# Reading a minibinder interface on the kinase RsbW

The binder covers a helical surface of the serine-protein kinase RsbW from Xanthobacteraceae, where leucines and a tyrosine lie among acidic and basic side chains.

Target sequence: MGDGPLTDLELDIRLTNDLSQLEPLIGRLESFIEQADIPPTPAYRLELAVDEFFNNAVDHGYPDGRTGDIGVHIRRTGDRLELTFSDDGDAFDPFAAPAPNLTGTVEERPIGGLGVHLVRTLCDSFAYRREGGRNVLTLGFKLTA

Starting minibinder, 64 residues in three helices: MRRRRRRRRLRRRFWPLAQRFIERNARNSRQRRRYERRAPLALGLALAEGRGLEEAWRLFLIAA

Modelled complex:
């Protein structure tokens, strides 16, 4: 057990596309948040991002019903946090859709586009790429102001 | 304290909206649990940022 700085703490998890894994994933994430001393604001942002993108992969990535492989990697380096979310589902860019309507009902909300609003609200940077049969989403968070 | 009073007021305004949304929009127990998990996260983030009802609601709807 080291007494070294927590600024380089890392979480690396591989999951299937099974919704029952979300609660354990959030539990592991909450332990990481505590160990890495992540302040409340970026902690909420991180939890929202993980919840959103895990559900997106389950909902849209595997329409043929195959078992999927989902990767969640989080690294704190100094005052920066990087989340890499990957899945081997069908290609899906979560940032390519119109802004949601925040008035009235949302039963007819278009699929997609929520990633743009999430990024604008939650992240300092983002990138999506399709690589080797995987969707790879990288989100950056500053832990200060 | 102003922060506690503001937090209590925001929660009181937010929860009925979220519950009505969930009752009208959840098609099954999975979707209901998703909304129920996201509602406190959206509210918590808005409060942590010193933001109001519109931001809490926007964050909740983004996740819905």
């Amino acid at each position: 057990m080291g007494d070294g700085p927590l600024t380089d703490l890392e979480l690396d998890i591989r999951l299937t596309n099974d919704l029952s894994q979300l609660e354990p994933l959030i539990g592991r994430l909450e332990s990481f948040i505590e160990q890495a001393d992540i302040p409340p604001t970026p902690a909420y942002r991180l939890e929202l991002a993980v919840d959103e993108f895990f559900n997106n992969a389950v909902d849209h990535g595997y329409p043929d019903g195959r078992t999927g492989d989902i990767g969640v990697h989080i690294r704190r380096t100094g005052d920066r946090l990087e989340l890499t979310f990957s899945d081997d589902g069908d290609a899906f860019d979560p940032f390519a859709a119109p802004a949601p309507n925040l008035t009235g009902t949302v039963e007819e909300r278009p699929i997609g586009g929520l990633g743009v609003h999430l990024v604008r609200t939650l992240c300092d940077s983002f990138a999506y790429r399709r690589e080797g049969g995987r969707n790879v989403l990288t989100l950056g968070f500053k832990l200060t102001a | 304290m102003r922060r506690r009073r503001r937090r209590r007021r925001l929660r009181r305004r937010f929860w009925p909206l979220a519950q009505r949304f969930i009752e009208r929009n959840a098609r099954n127990s999975r979707q209901r649990r998703r909304y129920e998990r996201r509602a406190p996260l959206a509210l918590g983030l808005a409060l942590a940022e010193g933001r109001g009802l519109e931001e809490a609601w926007r964050l909740f709807l983004i996740a819905a």

Every structure and binding effect here is predicted by computation, and none has been measured. Mutations are always in the binder. Each mutant is compared with the parent, the best design so far, which is replaced only where stated.

## Mutant 1

Problem: In helix 2, Ala48 rests against target Thr41 and Tyr44, and Glu49 pairs with target Arg45. Phe21, in helix 1, has no stable contact. Is the predicted effect of p.Phe21Ile + p.Ala48Leu + p.Glu49Ala on affinity positive, negative, or null?

Solution: Strongly negative, with no reliable binding pose. Crowding at position 48 and removal of a salt bridge are both plausible causes.

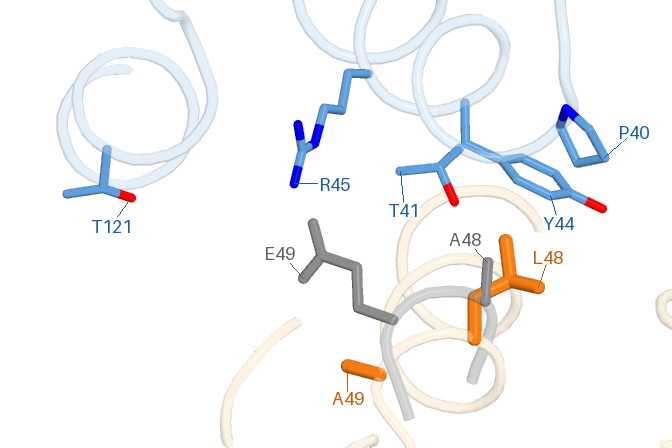
Mutations p.Ala48Leu + p.Glu49Ala near target Thr41, Tyr44 and Arg45, with old side chains gray, new ones orange and target residues blue. Dashes in these pictures mark polar contacts in a single prediction; a bond that most other predictions lack is treated as absent in the text.

## Mutant 2

Problem: Leu41 and Leu45, in helix 2, pack around target Tyr44 and Leu48, while Leu61, in helix 3, grazes target Val106 and Arg109. Is p.Leu41Phe + p.Leu45Gly + p.Leu61Val predicted to sacrifice binding strength?

Solution: Yes, severely, and the binder cannot be placed with confidence. Glycine probably leaves a hydrophobic gap, and phenylalanine may fit poorly.

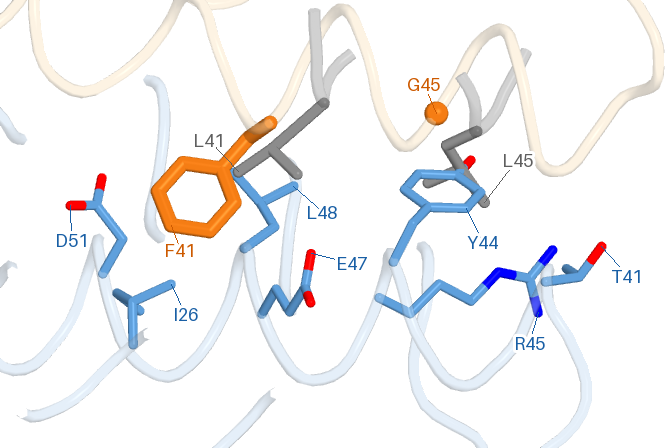
Mutations p.Leu41Phe + p.Leu45Gly near target Tyr44, Glu47 and Leu48.

## Mutant 3

Problem: Leu41 also meets target Glu47, and Leu45 meets target Thr41 and Arg45. Asn25, in helix 1, has no regular partner. What is the net predicted effect on binding of p.Asn25Met + p.Leu41Tyr + p.Leu45Asp?

Solution: A large net loss, without a convincing pose. Burying charged aspartate in place of leucine is likely costly, though the other mutations may contribute.

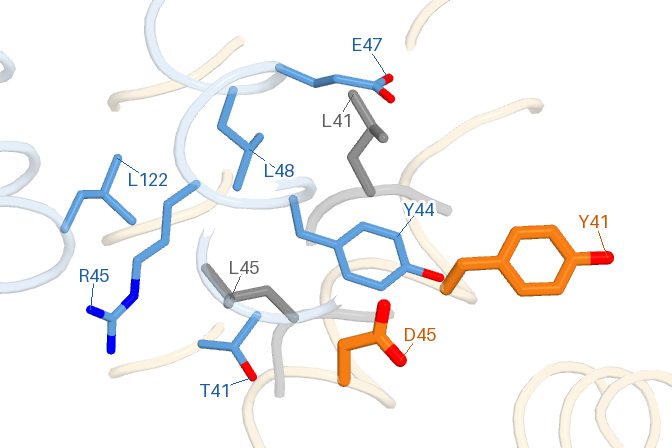
Mutations p.Leu41Tyr + p.Leu45Asp, overlaid on the parent's pose, near target Tyr44, Arg45 and Leu48.

## Mutant 4

Problem: Ile62, in helix 3, lies against target Leu118. Is the computed effect of p.Ile62Met on affinity positive, negative, or null?

Solution: Positive, and this mutant becomes the parent. Met62 touches target Leu102 as well as Leu118, and forms a backbone-to-backbone hydrogen bond with target Gly115. Its longer, unbranched side chain probably settles more easily among the leucines.

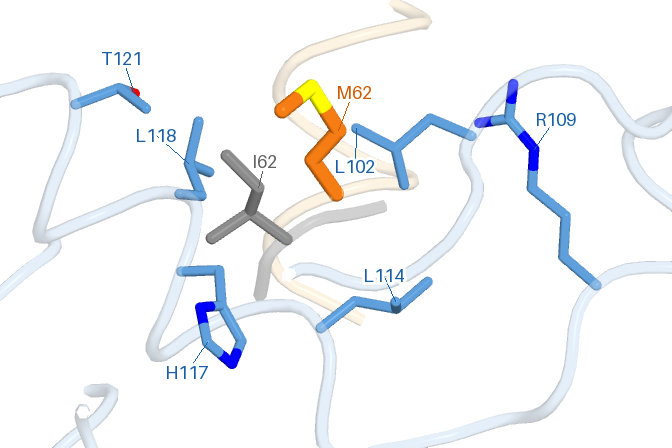
Mutation p.Ile62Met near target Leu102, Leu114 and Leu118.

## Mutant 5

Problem: The terminal Ala64 shares a backbone hydrogen bond with target Gly112. Does p.Ala64Gly sacrifice modelled binding strength?

Solution: Yes. The pose shifts, Gly64 only skims the target, and Met62 loses target Gly115 and Leu118, although helix 2 gains some packing. Glycine's flexibility may loosen the end of the chain.

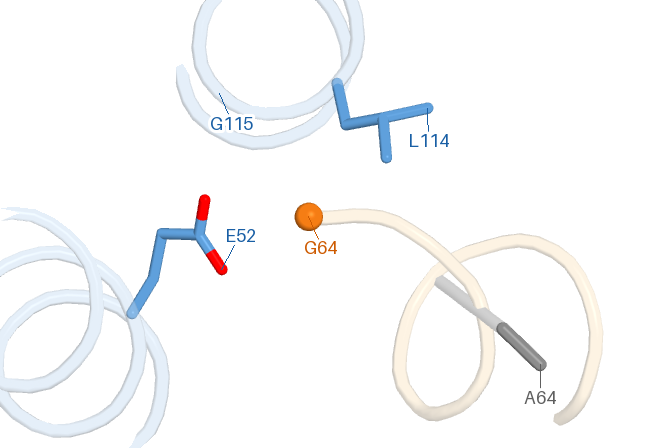
Mutation p.Ala64Gly, with the parent overlaid on the new pose, near target Glu52, Leu114 and Gly115.

## Mutant 6

Problem: Leu61 now packs against target Val106. What is the net effect on predicted binding when the parent receives p.Leu61Phe?

Solution: A large net loss. Phe61 finds no lasting contact, and binder Phe21 also leaves target Val106. Both side chains at position 61 are hydrophobic, so shape is the likelier difficulty.

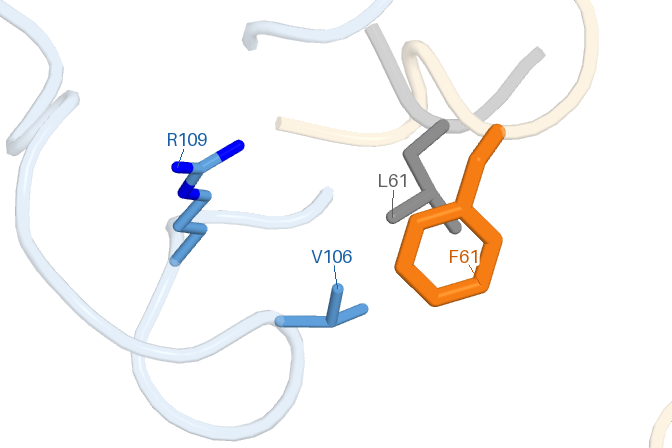
Mutation p.Leu61Phe near target Val106 and Arg109.

## Mutant 7

Problem: Arg34, in helix 2, pairs with target Glu52 and Asp59. Leu45 and Ala48 adjoin target Tyr44, and Leu59, in helix 3, brushes target Leu118. Is the expected effect of p.Arg34Tyr + p.Leu45Tyr + p.Ala48Val + p.Leu59Tyr on affinity positive, negative, or null?

Solution: Strongly negative, leaving the pose uncertain. Lost charge pairing and added bulk could each be responsible.

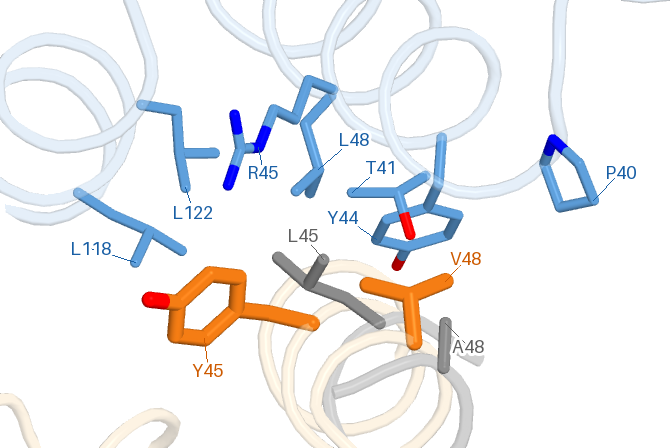
Mutations p.Leu45Tyr + p.Ala48Val near target Pro40, Tyr44 and Leu122.

## Mutant 8

Problem: Glu49 forms a salt bridge with target Arg45. Does p.Glu49Gly sacrifice predicted binding strength?

Solution: Yes, greatly. Gly49 holds no contact, Leu45 leaves target Thr41, and Phe21 leaves target Val106. This single mutation suggests that the salt bridge matters, although glycine may also weaken the helix.

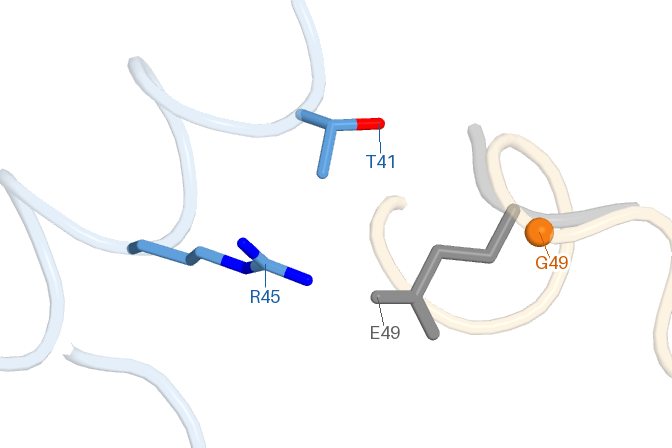
Mutation p.Glu49Gly near target Thr41 and Arg45.

## Mutant 9

Problem: Ala48 sits against target Pro40 and Tyr44, and Leu61 against target Val106. What is the net computed effect on binding of p.Ala48Asn + p.Leu61Glu?

Solution: A large net loss. Both new residues make only glancing contact, Met62 loses its backbone hydrogen bond, and Arg34 trades target Asp59 for Asp51. These polar side chains seem poor substitutes for compact nonpolar packing.

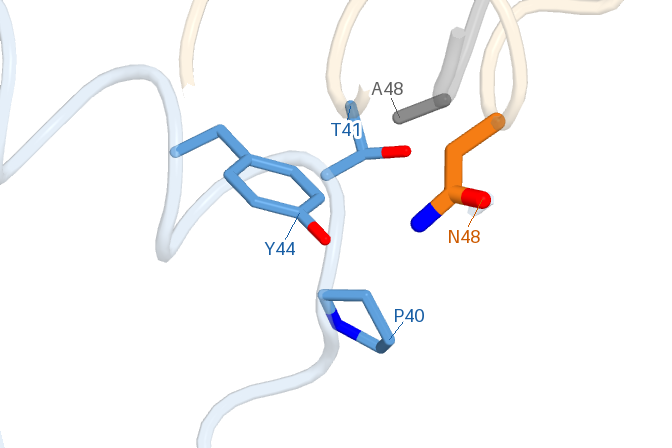
Mutation p.Ala48Asn near target Pro40, Thr41 and Tyr44.

## Mutant 10

Problem: In helix 2, Arg30 touches target Leu19 and pairs with target Asp59, while Arg38 pairs with target Glu52. Asn25 grazes target Ile111. Is the predicted effect of p.Asn25His + p.Arg30Gln + p.Arg38Leu on affinity positive, negative, or null?

Solution: Positive, and all three are carried forward. Leu38 packs against target Asp51, while His25 and Gln30 make only light contact. Arg33 gains a salt bridge to target Glu23, and Arg34 turns from target Asp59 to Asp51. Thinning the arginine cluster may let the remaining charges pair better, but no single mutation can be credited.

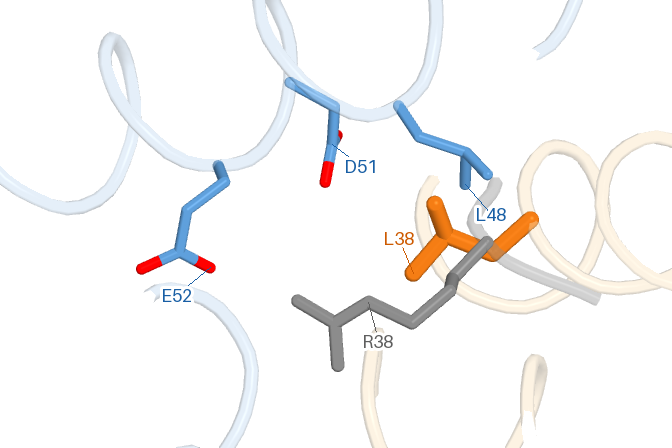
Mutation p.Arg38Leu near target Leu48, Asp51 and Glu52.

## Mutant 11

Problem: Arg33 and Arg34 hold those new salt bridges, Leu61 skims target Arg109, and Met62 lies against target Leu114, His117 and Leu118. Is p.Arg33Gln + p.Arg34Asn + p.Leu61Gln + p.Met62His expected to sacrifice binding strength?

Solution: Yes, heavily, and no dependable pose emerges. Removing charge pairs and nonpolar packing together probably undermines both helices' hold.

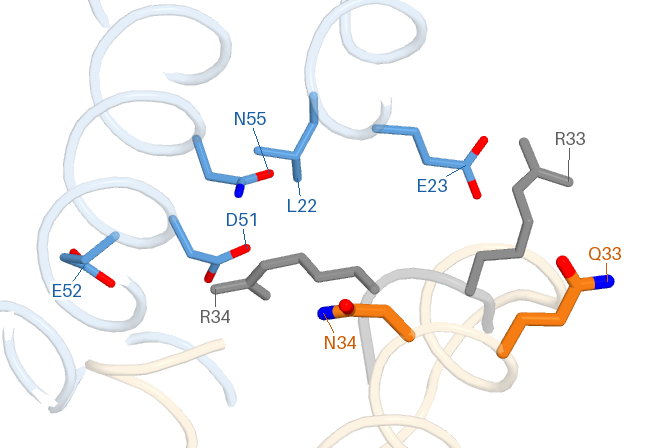
Mutations p.Arg33Gln + p.Arg34Asn, overlaid on the parent's pose, near target Glu23, Asp51 and Asn55.

## Mutant 12

Problem: Ser29, early in helix 2, has no persistent target contact. What is the net effect of p.Ser29Glu on modelled binding?

Solution: Essentially no net effect, so the parent stays. Glu29 also lacks a partner, which probably explains why the charge is tolerated.

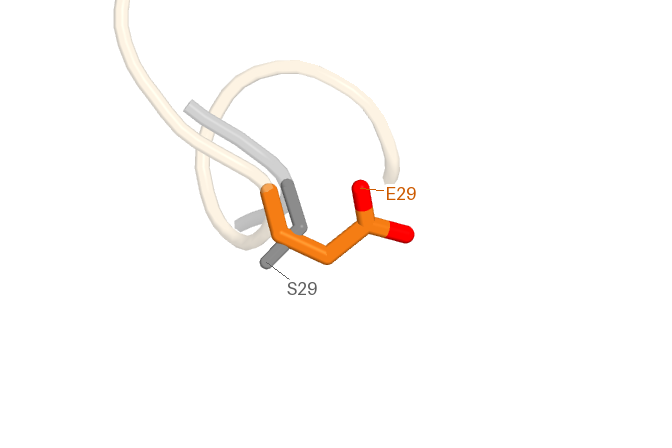
Mutation p.Ser29Glu, with no target residue near enough to draw.

## Mutant 13

Problem: Ala48 touches target Thr41 and Tyr44, while Arg58, in helix 3, now has no stable partner. Is the computed effect of p.Ala48Ser + p.Arg58Thr on affinity positive, negative, or null?

Solution: About null, and neither is kept. Ser48 hydrogen-bonds to target Thr41, but Leu45 loses that residue and Arg37 loses target Leu22. The gain and losses may cancel.

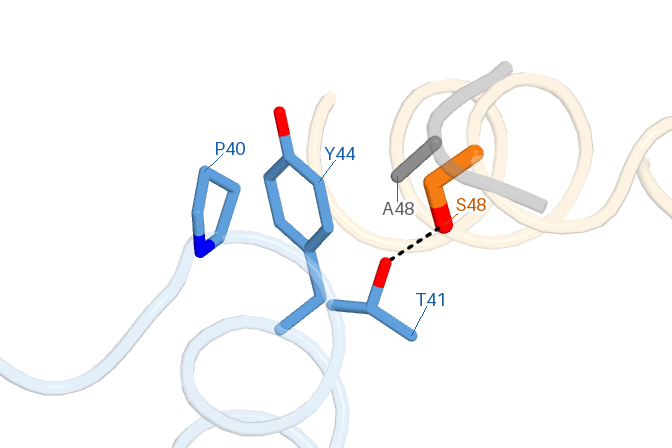
Mutation p.Ala48Ser near target Pro40, Thr41 and Tyr44.

## Mutant 14

Problem: Phe21 and, faintly, Tyr35 touch target Ile111. Leu38 meets target Asp51, and Met62 occupies the patch around target Leu118. Does p.Phe21Tyr + p.Tyr35Ser + p.Leu38Lys + p.Met62Val sacrifice predicted binding strength?

Solution: Yes, by a wide margin, with no trustworthy pose. Valine may lack methionine's reach, but its effect cannot be separated from the others.

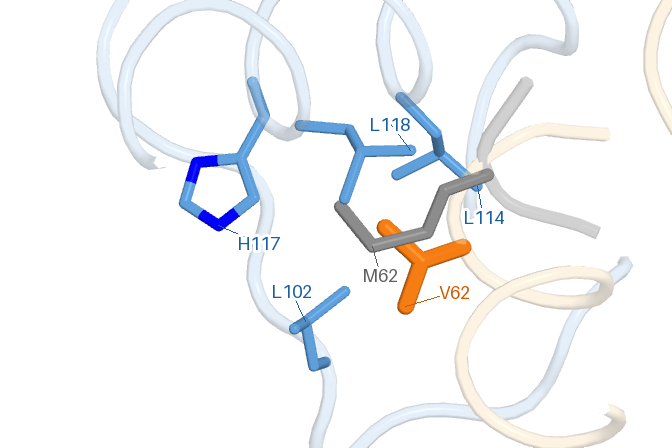
Mutation p.Met62Val near target Leu114, His117 and Leu118.

## Mutant 15

Problem: Pro40 lies within helix 2 without a regular target contact, and Ala48 still touches target Thr41 and Tyr44. What is the net predicted effect on binding of p.Pro40Gly + p.Ala48Ser?

Solution: A net gain, giving a new parent. Ser48 keeps both contacts and hydrogen-bonds to target Thr41, while Gln30 bonds to the backbone of target Leu19. The packing losses of mutant 13 recur. Since that mutant also had Ser48, removing proline may help the helix settle, though neither mutation is tested alone.

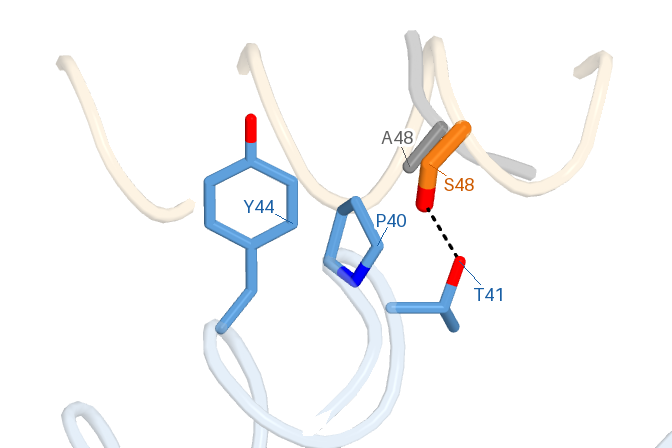
Mutation p.Ala48Ser beside target Pro40, Thr41 and Tyr44.

## Mutant 16

Problem: Leu59 just reaches target Thr121. Arg2, Arg7 and Arg11, near the amino terminus, make no lasting contact. Is the modelled effect of p.Arg2Pro + p.Arg7Asn + p.Arg11Ala + p.Leu59Ile on affinity positive, negative, or null?

Solution: Positive, and all four join the parent. Ile59 packs against target Leu118, Leu45 reaches target Leu122, and Met62 recovers its backbone bond to target Gly115, while His25 leaves target Ile111. Isoleucine may fit this hydrophobic patch better, though reduced positive charge could also contribute.

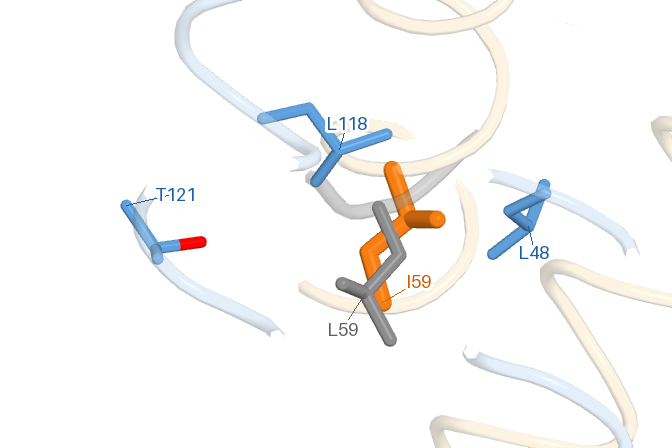
Mutation p.Leu59Ile near target Leu48, Leu118 and Thr121.

## Mutant 17

Problem: Gln30 bonds to the backbone of target Leu19, and Leu38 rests on target Asp51. Binder Met1 and Glu23 lack target partners. Does p.Met1Ser + p.Glu23Arg + p.Gln30Arg + p.Leu38Ala sacrifice computed binding strength?

Solution: Yes, greatly. Arg30 engages target Leu19, Asn55 and Asp59, but Ala38 loses contact. Arg33 releases target Glu23, and Arg34 moves from target Asp51 to Glu52 and Asp59. The new salt bridges apparently fail to compensate for the arrangement they displace.

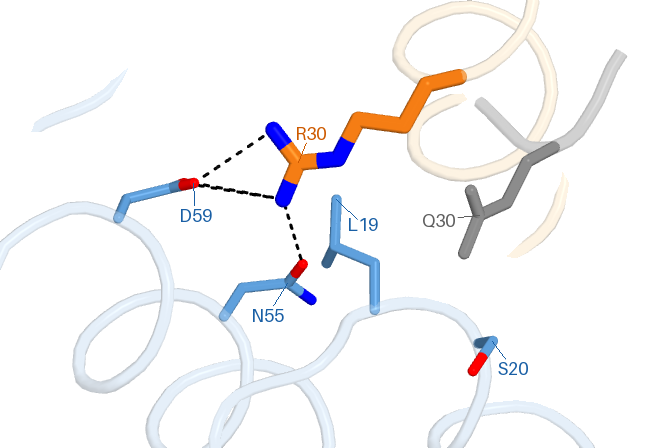
Mutation p.Gln30Arg near target Leu19, Asn55 and Asp59.

## Mutant 18

Problem: Leu38 contacts target Asp51, while Glu55 and Ala56, in helix 3, have no steady partners. What is the net expected effect on binding of p.Leu38Arg + p.Glu55Ala + p.Ala56Leu?

Solution: A large net loss. Arg38 pairs with target Asp51 and Glu52, but Arg34 leaves target Leu22 and Asp51 for Asp59, and Gln30 loses its hydrogen bond. The arginines may compete for the same acid, although the helix 3 mutations could also disturb the fold.

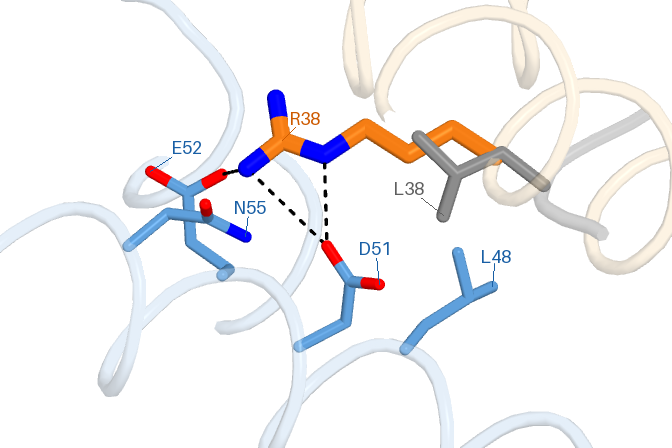
Mutation p.Leu38Arg near target Asp51, Glu52 and Asn55.

## Mutant 19

Problem: Arg34 touches target Leu22 and Asn55 and pairs with target Asp51. Gly44 grazes target Tyr44, and Glu49 pairs with target Arg45. Is the predicted effect of p.Arg34Lys + p.Gly44Ile + p.Glu49Gln on affinity positive, negative, or null?

Solution: Strongly negative, with the pose unresolved. Lysine lacks arginine's broad hydrogen-bonding group, glutamine lacks glutamate's charge, and isoleucine adds bulk. Any of these could matter.

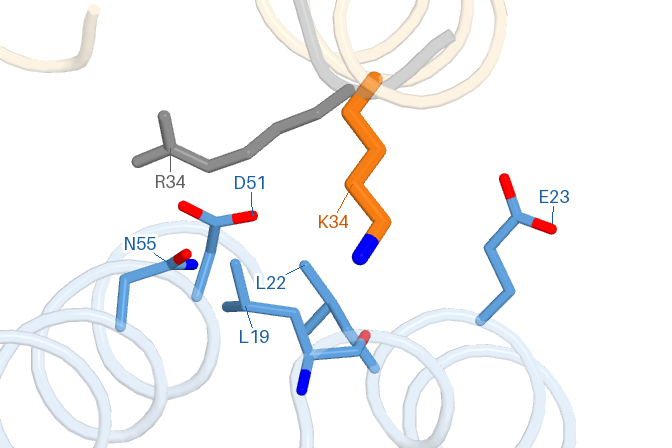
Mutation p.Arg34Lys, overlaid on the parent's pose, near target Leu22, Asp51 and Asn55.

## The resulting design

Mutant 16 is the best overall, incorporating the mutations of mutants 4, 10 and 15. It is predicted to bind far better than the starting design, and its interface is modelled with confidence.

Final sequence: MPRRRRNRRLARRFWPLAQRFIERHARNSQQRRRYERLAGLALGLALSEGRGLEEAWRIFLMAA

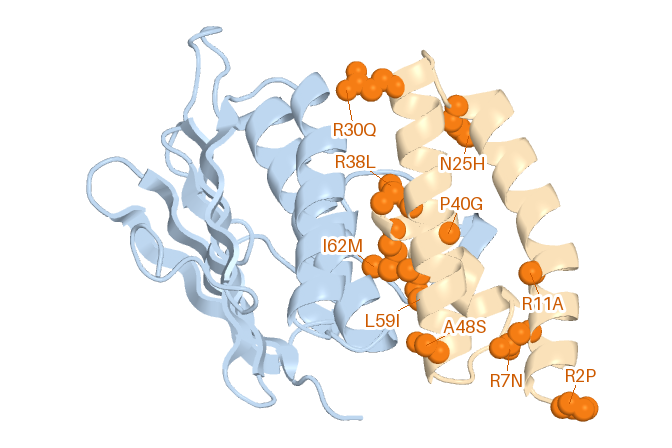
The final complex, with the target pale blue, the binder pale orange and side chains that differ from the start as orange spheres.

## What this target wants

The predictions favor a helix with a hydrophobic middle and complementary charges on either side. Binder Leu41 and Leu45 cover the surface around target Tyr44. On one side, Arg33 pairs with target Glu23, and Arg34 and Arg37 with target Asp51, accompanied by uncharged Gln30 and Leu38. On the other, a small residue at position 48, serine or alanine, fits beside target Thr41, and Glu49 pairs with target Arg45. Helix 3 supplies nonpolar Ile59 and Met62 against target Leu118, plus a backbone hydrogen bond to target Gly115.

Single mutations argue against glycine at binder positions 49 and 64 and phenylalanine at 61. With less certainty, because the mutations come in groups, the predictions also disfavor aromatic rings at 41, replacing Leu45, larger residues at 48, and restoring arginine at 30 or 38. An added salt bridge is best judged together with the contacts it displaces.